The target was a response regulatory domain-containing protein from Flavobacterium.

Target sequence: MPVRHVFIVDDDPIAVMIMKRLIAKSDFHPSPMPFENGLTVLNHLKGIYTPADQYVIFLDINMPVMNGWEFLDAITDFADTGNTIVFLVTSSTDEADRVRSEQYSLVARYLSKPVSVAALEELKGSVQ

Starting nanobody, numbered sequentially like the target: EVQLVESGGGLVQAGGSLRLSCVASGISISDSIMAWYRQPPGNERDWVATIGEDMILYADSVKGRFTVSRDNAKNTLYLQMNSLEPEDTATYYCWDYESNIWGQGTLVTVSS

In silico complex, binder last:
């Protein structure tokens, strides 16, 4: 039975609290794991990544140490669209960021904060 | 219709205490993500604290002095403010994440 990992990657503890609430209310996953920047989640993912498991990553763009773009670039070397999906969740209003996100096959959605329960329910349907 | 109504503001001397109340109607505050913000005179609105289901977060400037709590039976969010300083002078607002509704605010003045 494949394991599904859900990661929340955001340096803002309020944003993490909100996303945990939304994931719980939508019944998306029972135990999402938070990370405070791209480097911490990258190191974790490199240690546990297997093609047999599934990975859903809620990823903020603007973070210290390693931002969302740098994280996406780093995982392109080993993560596969068959078992890994990224949802960008950001307060950015810059259209260039939306256009840039389209260059990444791993990115299925670009979501503007604030995110709603209804949005999470729609995403849940899209990942099975 | 969702409404949030703050009360409990007033004039207090430095070192004193106040408890602010935020009474909600049109929503249940049980397990909601709610926050306190404050707007000092002539300045932008600053974050004070956020309460969620299993976590409470505070701004560094208020840690150890301010406590957020809620009473689900009264549908009321509280901010207990102790060891008040003149820099705490502001209009205090409560906010509900899911409805994105703000209260009208209650003024706290801390005199030296």
């Amino acid at each position: 039975m494949p394991v599904r990992h859900v990661f929340i990657v955001d340096d803002d503890p309020i944003a993490v609290m909100i996303m945990k609430r939304l994931i719980a209310k939508s019944d998306f996953h029972p135990s999402p794991m938070p990370f405070e920047n791209g480097l911490t989640v990258l190191n974790h993912l490199k240690g546990i990544y297997t093609p047999a498991d599934q990975y859903v990553i809620f990823l903020d763009i603007n973070m210290p140490v390693m931002n969302g773009w740098e994280f996406l670039d780093a995982i392109t070397d080993f993560a596969d669209t068959g078992n890994t999906i990224v949802f960008l969740v950001t307060s950015s209003t810059d259209e260039a960021d939306r256009v840039r996100s389209e260059q990444y096959s791993l990115v299925a959605r670009y979501l503007s904060k604030p995110v709603s329960v209804a949005a999470l329910e729609e995403l849940k349907g899209s990942v099975q | 219709e969702v409404q949030l109504v703050e009360s409990g503001g007033g004039l207090v001397q430095a070192g004193g205490s106040l408890r602010l109340s935020c009474v909600a109607s049109g929503i249940s505050i049980s397990d909601s993500i709610m926050a306190w913000y404050r707007q000092p005179p002539g300045n932008e609105r600053d974050w004070v604290a956020t309460i969620g289901e299993d976590m409470i977060l505070y701004a560094d400037s208020v840690k150890g002095r301010f406590t957020v709590s809620r009473d689900n039976a009264k549908n009321t969010l509280y901010l207990q403010m102790n060891s008040l300083e003149p820099e705490d002078t502001a209009t205090y607002y409560c906010w509900d994440y899911e409805s994105n509704i703000w209260g009208q605010g209650t003024l706290v003045t801390v005199s030296s």

All structures and effects on binding described here were inferred by computation, and none was observed in an experiment.

Round 1 swapped L to I at position 57, in the nanobody's CDR2, and this was predicted to stabilize the complex. The starting design had not settled into any reliable binding mode, whereas the variant placed I57 against P13, I14 and M17, a nonpolar patch on a helical part of the target. Leucine and isoleucine are equally large and both hydrophobic, so the difference probably lay in shape, with isoleucine branching closer to the backbone. The variant became the reference, the design against which the next swap was judged.

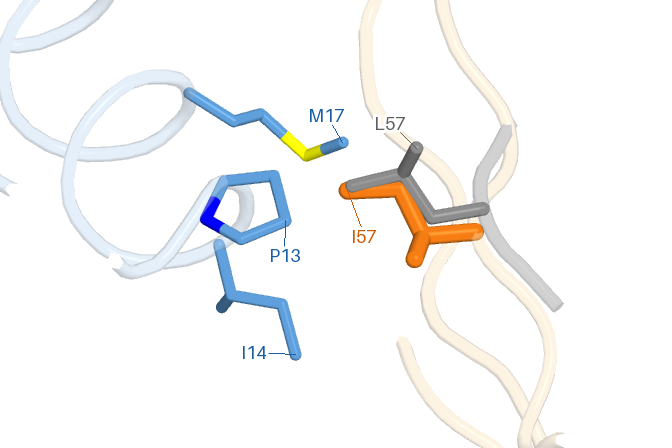
L to I at position 57 beside target P13, I14 and M17, with the old side chain in gray, the new one in orange and target residues in blue. Throughout, dashed lines are the polar contacts of just the one model drawn; some don't hold up in repeat predictions, and the text doesn't count them.

In round 2, the swap was I to N at position 57. It was predicted to destabilize the complex severely. Where I57 had rested on the target's P13, I14 and M17, the asparagine variant had no dependable placement at all. An amide needs hydrogen-bond partners in exchange for the water it gives up, and these nonpolar side chains presumably offered none. The reference kept I57.

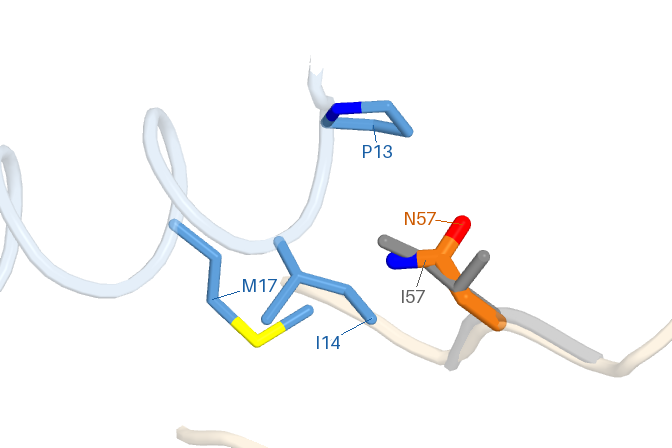
I to N at position 57, with the variant laid onto the earlier design's pose near target P13, I14 and M17.

Round 3 tested E to Q at position 98, in CDR3, a swap computed to be highly unfavorable. The nanobody's E98 had formed salt bridges with the target's R21 and K25, and with glutamine there the binding mode became uncertain. Because glutamine keeps nearly the same shape while dropping the charge, attraction to this basic pair seemed to be what mattered at this stage. E98 stayed.

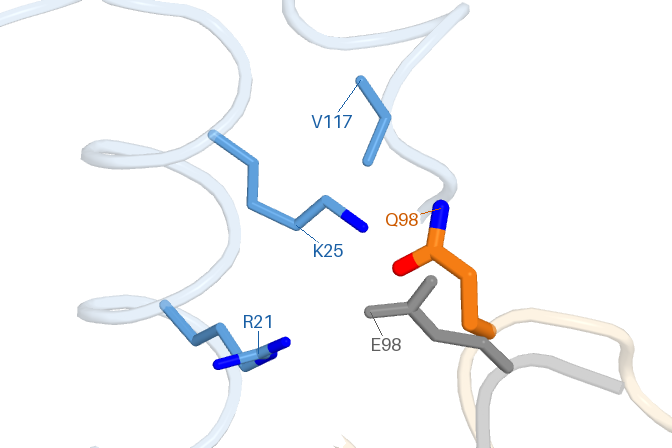
E to Q at position 98, shown with target R21, K25 and V117.

For round 4, CDR3 received N to Q at position 100, and the result was computed to be favorable. N100 had made no consistent contact with the target, while Q100 just grazed P114 in a target loop. The extra methylene may have let the same amide group reach that loop, although so light a touch was only a partial explanation. Q100 was carried forward.

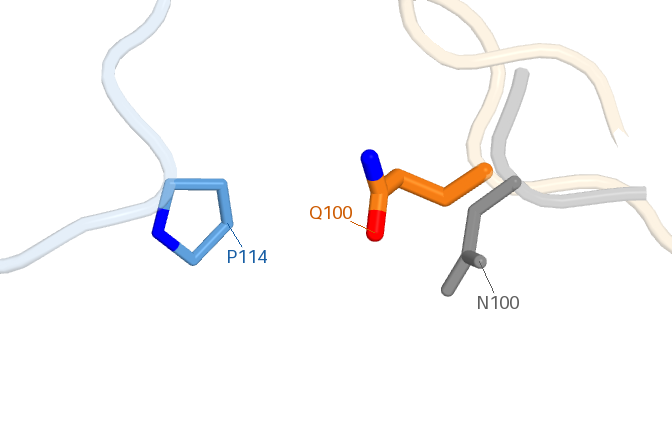
N to Q at position 100, shown with target P114.

Round 5 introduced M to E at position 55, in CDR2. This swap was predicted to stabilize the complex. Both the old and the new side chain lay against the target's M17, and the nanobody's T50 now met M17 as well. Glutamate's short aliphatic stem could evidently preserve the contact, and its negative charge may have suited a surface that also carried the target's R21, though no salt bridge from E55 appeared in this model. The reference took on E55.

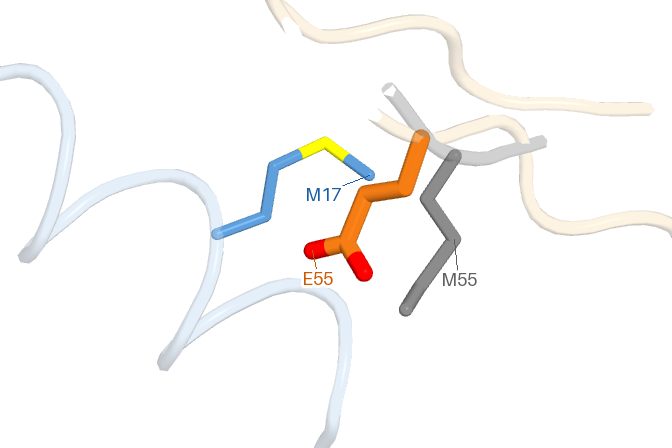
M to E at position 55, shown with target M17.

The swap in round 6, I to T at position 57, was computed to be strongly unfavorable. The fit of I57 against the target's P13, I14 and M17 gave way to a model with no trustworthy orientation. Threonine branches at the same carbon as isoleucine, but it is smaller and carries a hydroxyl. Taken with the leucine and asparagine results, this suggested that the position needed both isoleucine's shape and its nonpolar bulk. I57 was retained.

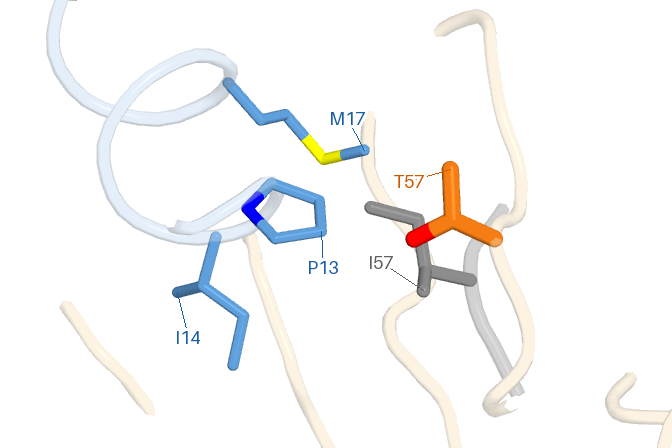
I to T at position 57, shown with target P13, I14 and M17.

Round 7 made the swap T to Y at position 50, in CDR2, which was predicted to stabilize the complex. T50 had touched the target's I14 and M17, and Y50 leaned on I14 alone. The gain therefore did not come from reaching more residues. One possibility was that the broad ring covered I14 better than a small threonine could, but the contacts did not settle the matter. Y50 joined the reference.

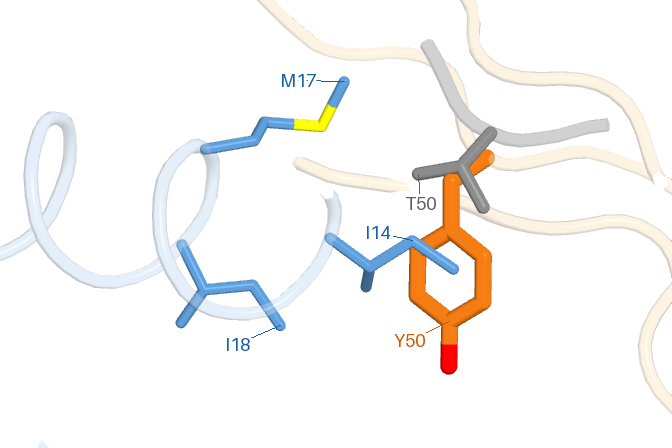
T to Y at position 50, shown with target I14, M17 and I18.

In round 8, I to T at position 56, also in CDR2, left the predicted stability essentially unchanged. Either side chain only brushed the target's M17. The same swap had been very costly one position along, at 57, so position 56 probably sat at the margin of the interface, where polarity mattered little. The reference continued with I56.

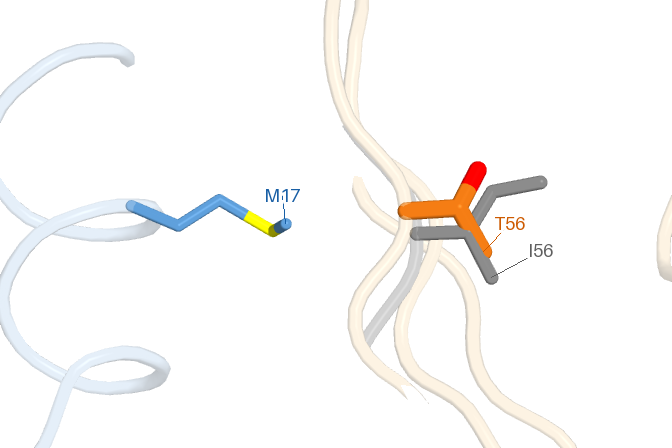
I to T at position 56, shown with target M17.

Round 9 brought S to R at position 32, in CDR1, and was computed to be favorable. Neither serine nor arginine held a lasting contact with the target, but the nanobody as a whole adjusted its position. Its A35 came against the target's I14, and framework residue Y37 met the target's D12 and hydrogen-bonded to it. In exchange, the backbone of nanobody D31 gave up a hydrogen bond to target R21, and nanobody I33 left target M17 and R21. The benefit appeared to be indirect, arising from this new seating, and the contacts did not show why arginine promoted it. R32 was adopted into the reference.

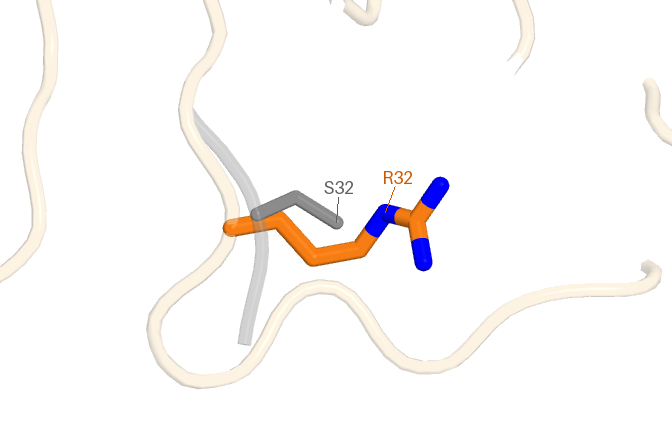
S to R at position 32, with the old binder laid onto the new pose and no target residue near enough to be drawn.

Round 10 tried E to A at position 55. The swap was predicted to destabilize the complex. In the reference as it now stood, E55 formed a salt bridge with the target's R21, whereas alanine managed only a faint contact with M17. The nanobody slid toward its earlier seating: D31 engaged target R21 through both its backbone and its charge, and I33 returned to target M17, while the A35 contact with I14 and the Y37 contacts with D12 disappeared. Since glutamate had outperformed both methionine and alanine, its charge was the likeliest advantage. E55 remained.

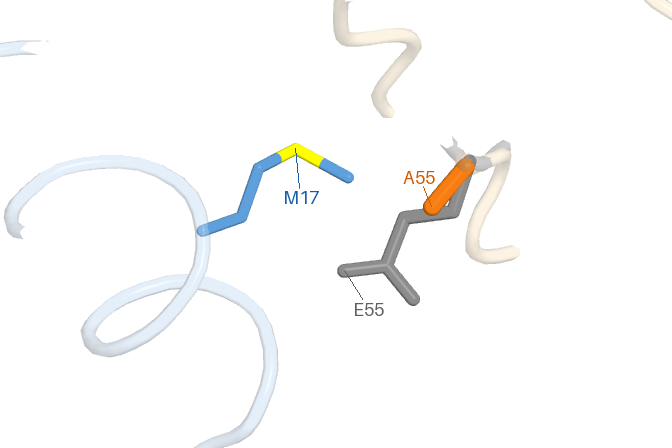
E to A at position 55, with the old binder laid onto the new pose beside target M17.

With round 11 came I to L at position 57, restoring the starting residue, and it was computed to be very unfavorable. Leucine still lay against the target's M17, as isoleucine did. The losses were elsewhere: nanobody A35 parted from target I14, and nanobody Y50 lost the hydrogen bond and close contact that it had by then established with target R21. Isoleucine's exact shape may thus have helped its neighbors sit properly, something hydrophobicity alone could not do. The reference held on to I57.

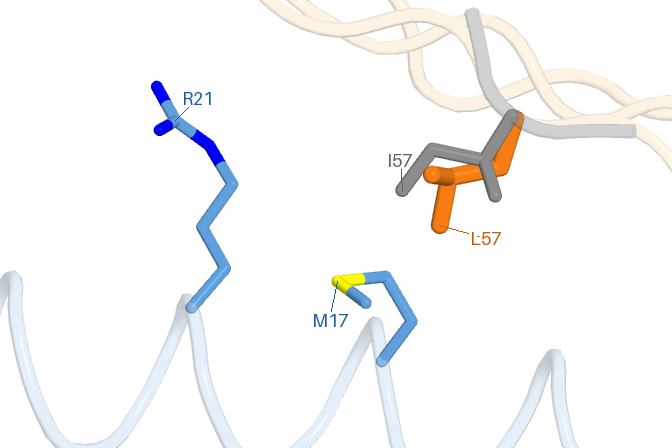
I to L at position 57, shown with target M17 and R21.

Round 12 swapped S to D at position 28, in CDR1, with an outcome computed to be unfavorable. Neither residue engaged the target in a sustained way, so the contacts left the result unexplained. At the least, extra negative charge on the nanobody was not automatically helpful, despite the target's basic residues. S28 was kept.

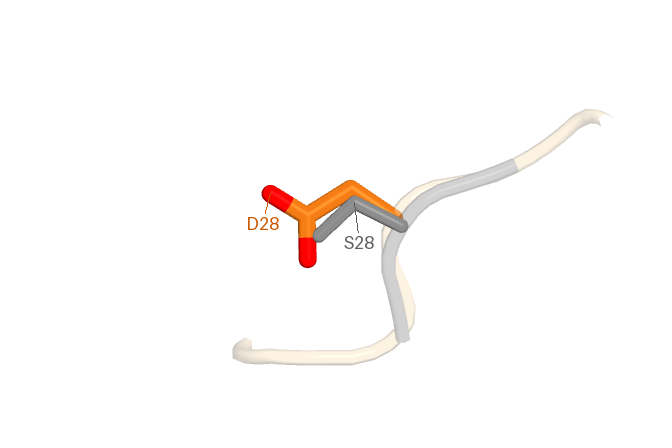
S to D at position 28, with the old binder laid onto the new pose and no target residue within drawing range.

In round 13, Y to Q at position 97, in CDR3, was predicted to destabilize the complex greatly. Y97 had bridged helical and loop parts of the target, lying against I18 and P114 and hydrogen-bonding to the backbone of V115. Q97 merely skimmed the target's I18 and R21, and the nanobody took up a different orientation. Glutamine can form hydrogen bonds, but it apparently could not replace a rigid ring that supplied nonpolar surface and held a polar group in place. Y97 stayed in the reference.

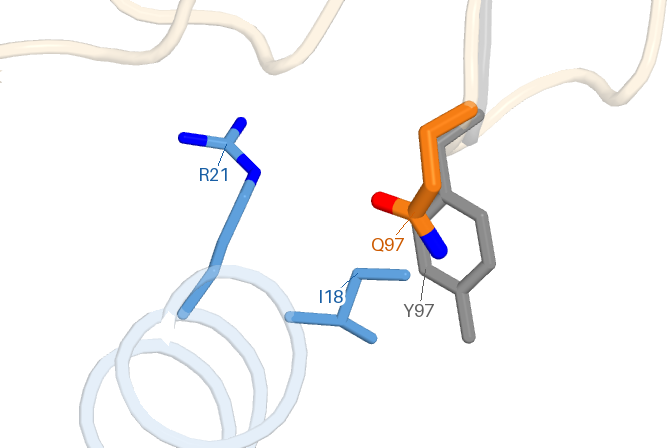
Y to Q at position 97, with the old binder laid onto the new pose near target I18 and R21.

Round 14 examined W to R at position 95, at the base of CDR3, and the computed effect was strongly unfavorable. The tryptophan had covered the target's I14 and I18, while arginine found no stable contact. The nanobody moved, losing A35 against target I14 and Y37 against target D12. Its D31 and I33 returned to target R21 and M17, respectively, and its R32 ended up near the like charge of target K25. A flexible, charged side chain was probably a poor cover for two isoleucines. W95 was retained.

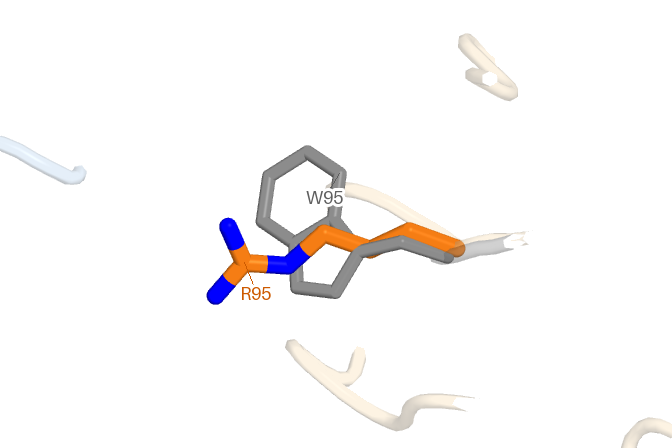
W to R at position 95, with the old binder laid onto the new pose and no target residue close enough to appear.

For round 15, the swap was W to Y at position 95. A large destabilization of the complex was predicted. Instead of covering the target's I14 and I18, tyrosine lay against P114 and hydrogen-bonded to its backbone. The nanobody was displaced, with I33 moving from target I18 to K25, Y37 trading its hydrogen bond to target D12 for contact with P114, W47 meeting target I18, and A35 leaving target I14. These new contacts did not compensate. Together with the arginine result, this implied a need for tryptophan's large nonpolar face, beyond simply an aromatic ring. The reference was unchanged.

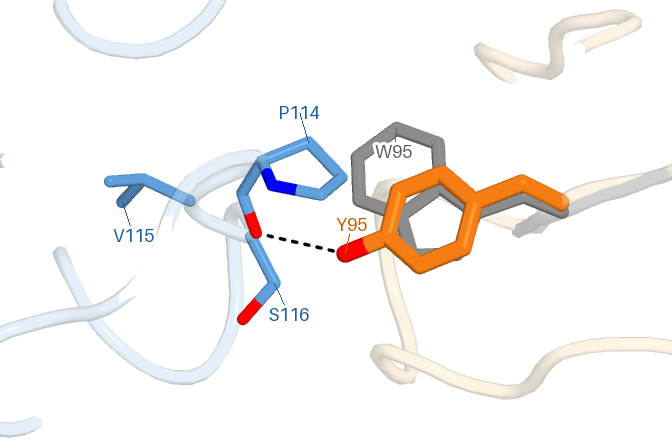
W to Y at position 95, with the old binder laid onto the new pose near target P114, V115 and S116.

Round 16 applied Y to F at position 97, which was computed to be unfavorable. Phenylalanine kept the contact with the target's I18 and reached L22, but it lost P114 and the hydrogen bond to the V115 backbone. The nanobody again slipped toward its earlier seating, regaining the D31 and I33 contacts with target R21 and M17 at the expense of those from A35 and Y37 to I14 and D12. The penalty was smaller than with glutamine, suggesting that the ring did part of the work and the hydroxyl tethered it to the target loop. Y97 remained.

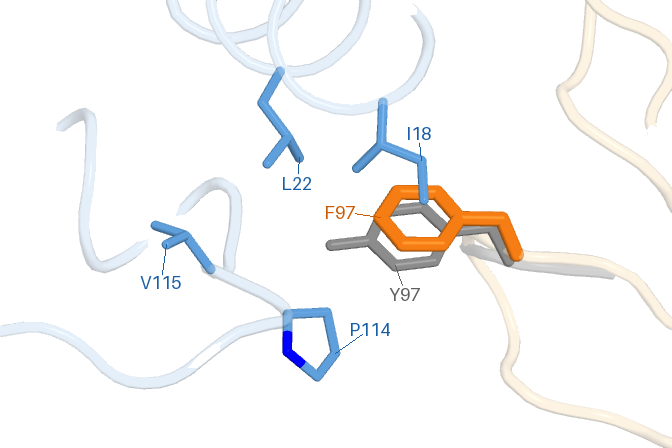
Y to F at position 97, with the old binder laid onto the new pose near target I18, L22, P114 and V115.

In round 17, the swap Y to W at position 50 was predicted to destabilize the complex markedly. Y50 had lain across the target's I14, M17 and R21 and hydrogen-bonded to R21. W50 touched I14, M17 and I18, but no longer R21. As with phenylalanine at 97, nanobody D31 and I33 regained their old partners while A35 and Y37 lost their hold on target I14 and D12. Tyrosine had now beaten both a smaller and a larger residue, probably by combining a ring of suitable size with a hydroxyl able to reach the arginine. Y50 was kept.

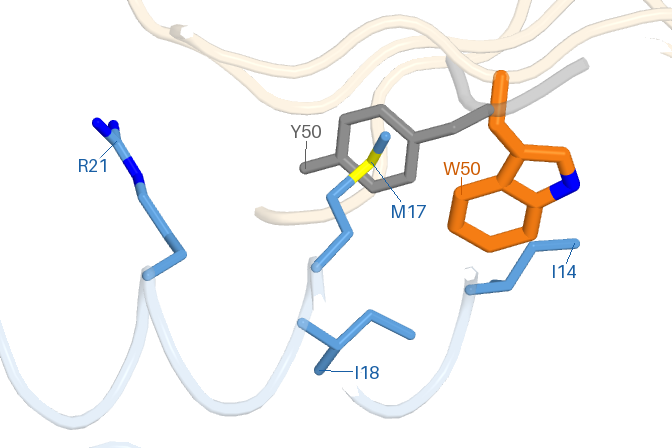
Y to W at position 50, shown with target I14, M17, I18 and R21.

Round 18 put in E to K at position 53, in CDR2, and this was computed to be highly unfavorable. E53 had formed a salt bridge with the target's K25, whereas K53 had no persistent partner. The hydrogen bond from nanobody Y50 to target R21 also vanished, as did a contact between nanobody Q100 and target K113. Reversing the charge removed an attraction and likely added repulsion from the target's basic patch. The reference kept E53.

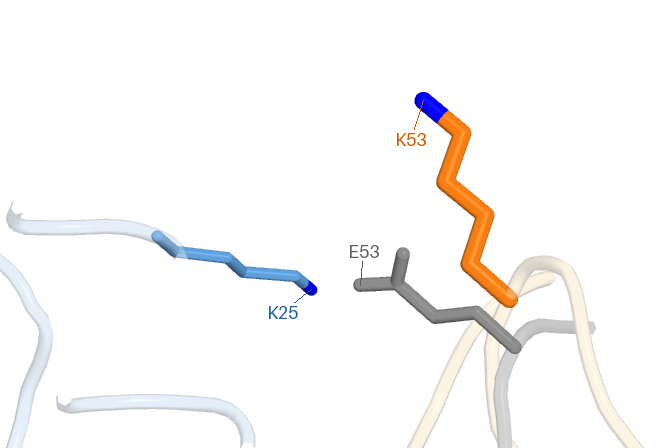
E to K at position 53, shown with target K25.

The best design overall was the reference established in round 9. It carried L to I at position 57, N to Q at position 100, M to E at position 55, T to Y at position 50 and S to R at position 32. It was predicted to form a far more stable complex than the starting nanobody, and its interface was modelled with confidence.

Final nanobody sequence: EVQLVESGGGLVQAGGSLRLSCVASGISISDRIMAWYRQPPGNERDWVAYIGEDEIIYADSVKGRFTVSRDNAKNTLYLQMNSLEPEDTATYYCWDYESQIWGQGTLVTVSS

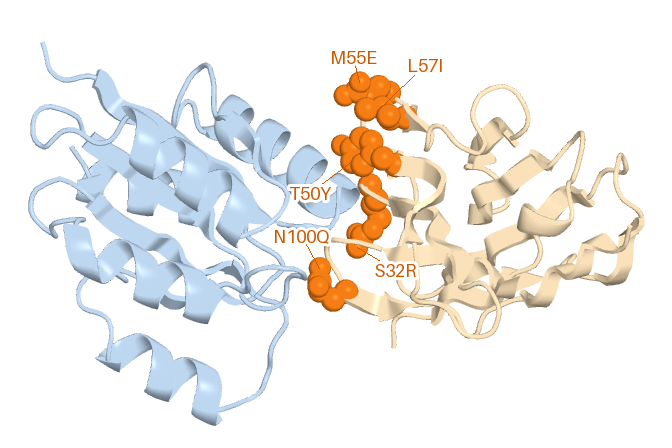
The whole final complex, with the target in pale blue, the binder in pale orange and the side chains that differ from the start as orange spheres.

Against this target, the predictions favored close-fitting nonpolar cover over the helical residues P13, I14, M17 and I18. On the nanobody, that meant tryptophan at 95 over I14 and I18 and isoleucine at 57 against M17, accompanied by I33, A35 and framework W47, which were not varied. Tyrosines served where nonpolar surface adjoined a polar partner: Y50 reached target R21, Y97 the backbone of target V115, and the unvaried Y37 target D12. The target's R21 and K25 were best met by glutamates at nanobody positions 55 and 53. Glutamate was also preferred at 98 when tested, although it was not among the final contacts. Glutamine at 100 suited the target loop at K113 and P114, and arginine at 32 seemed to help indirectly.

The predictions argued against polar residues at 57, neutralizing or reversing the glutamates, and aspartate at 28. They also disfavored seemingly conservative replacements, namely leucine at 57, tyrosine at 95, phenylalanine at 97 and tryptophan at 50. Each of these cost the A35 contact with target I14, and most also cost the Y37 hydrogen bond to target D12, so the favored side chains were those that preserved the seating of the whole nanobody.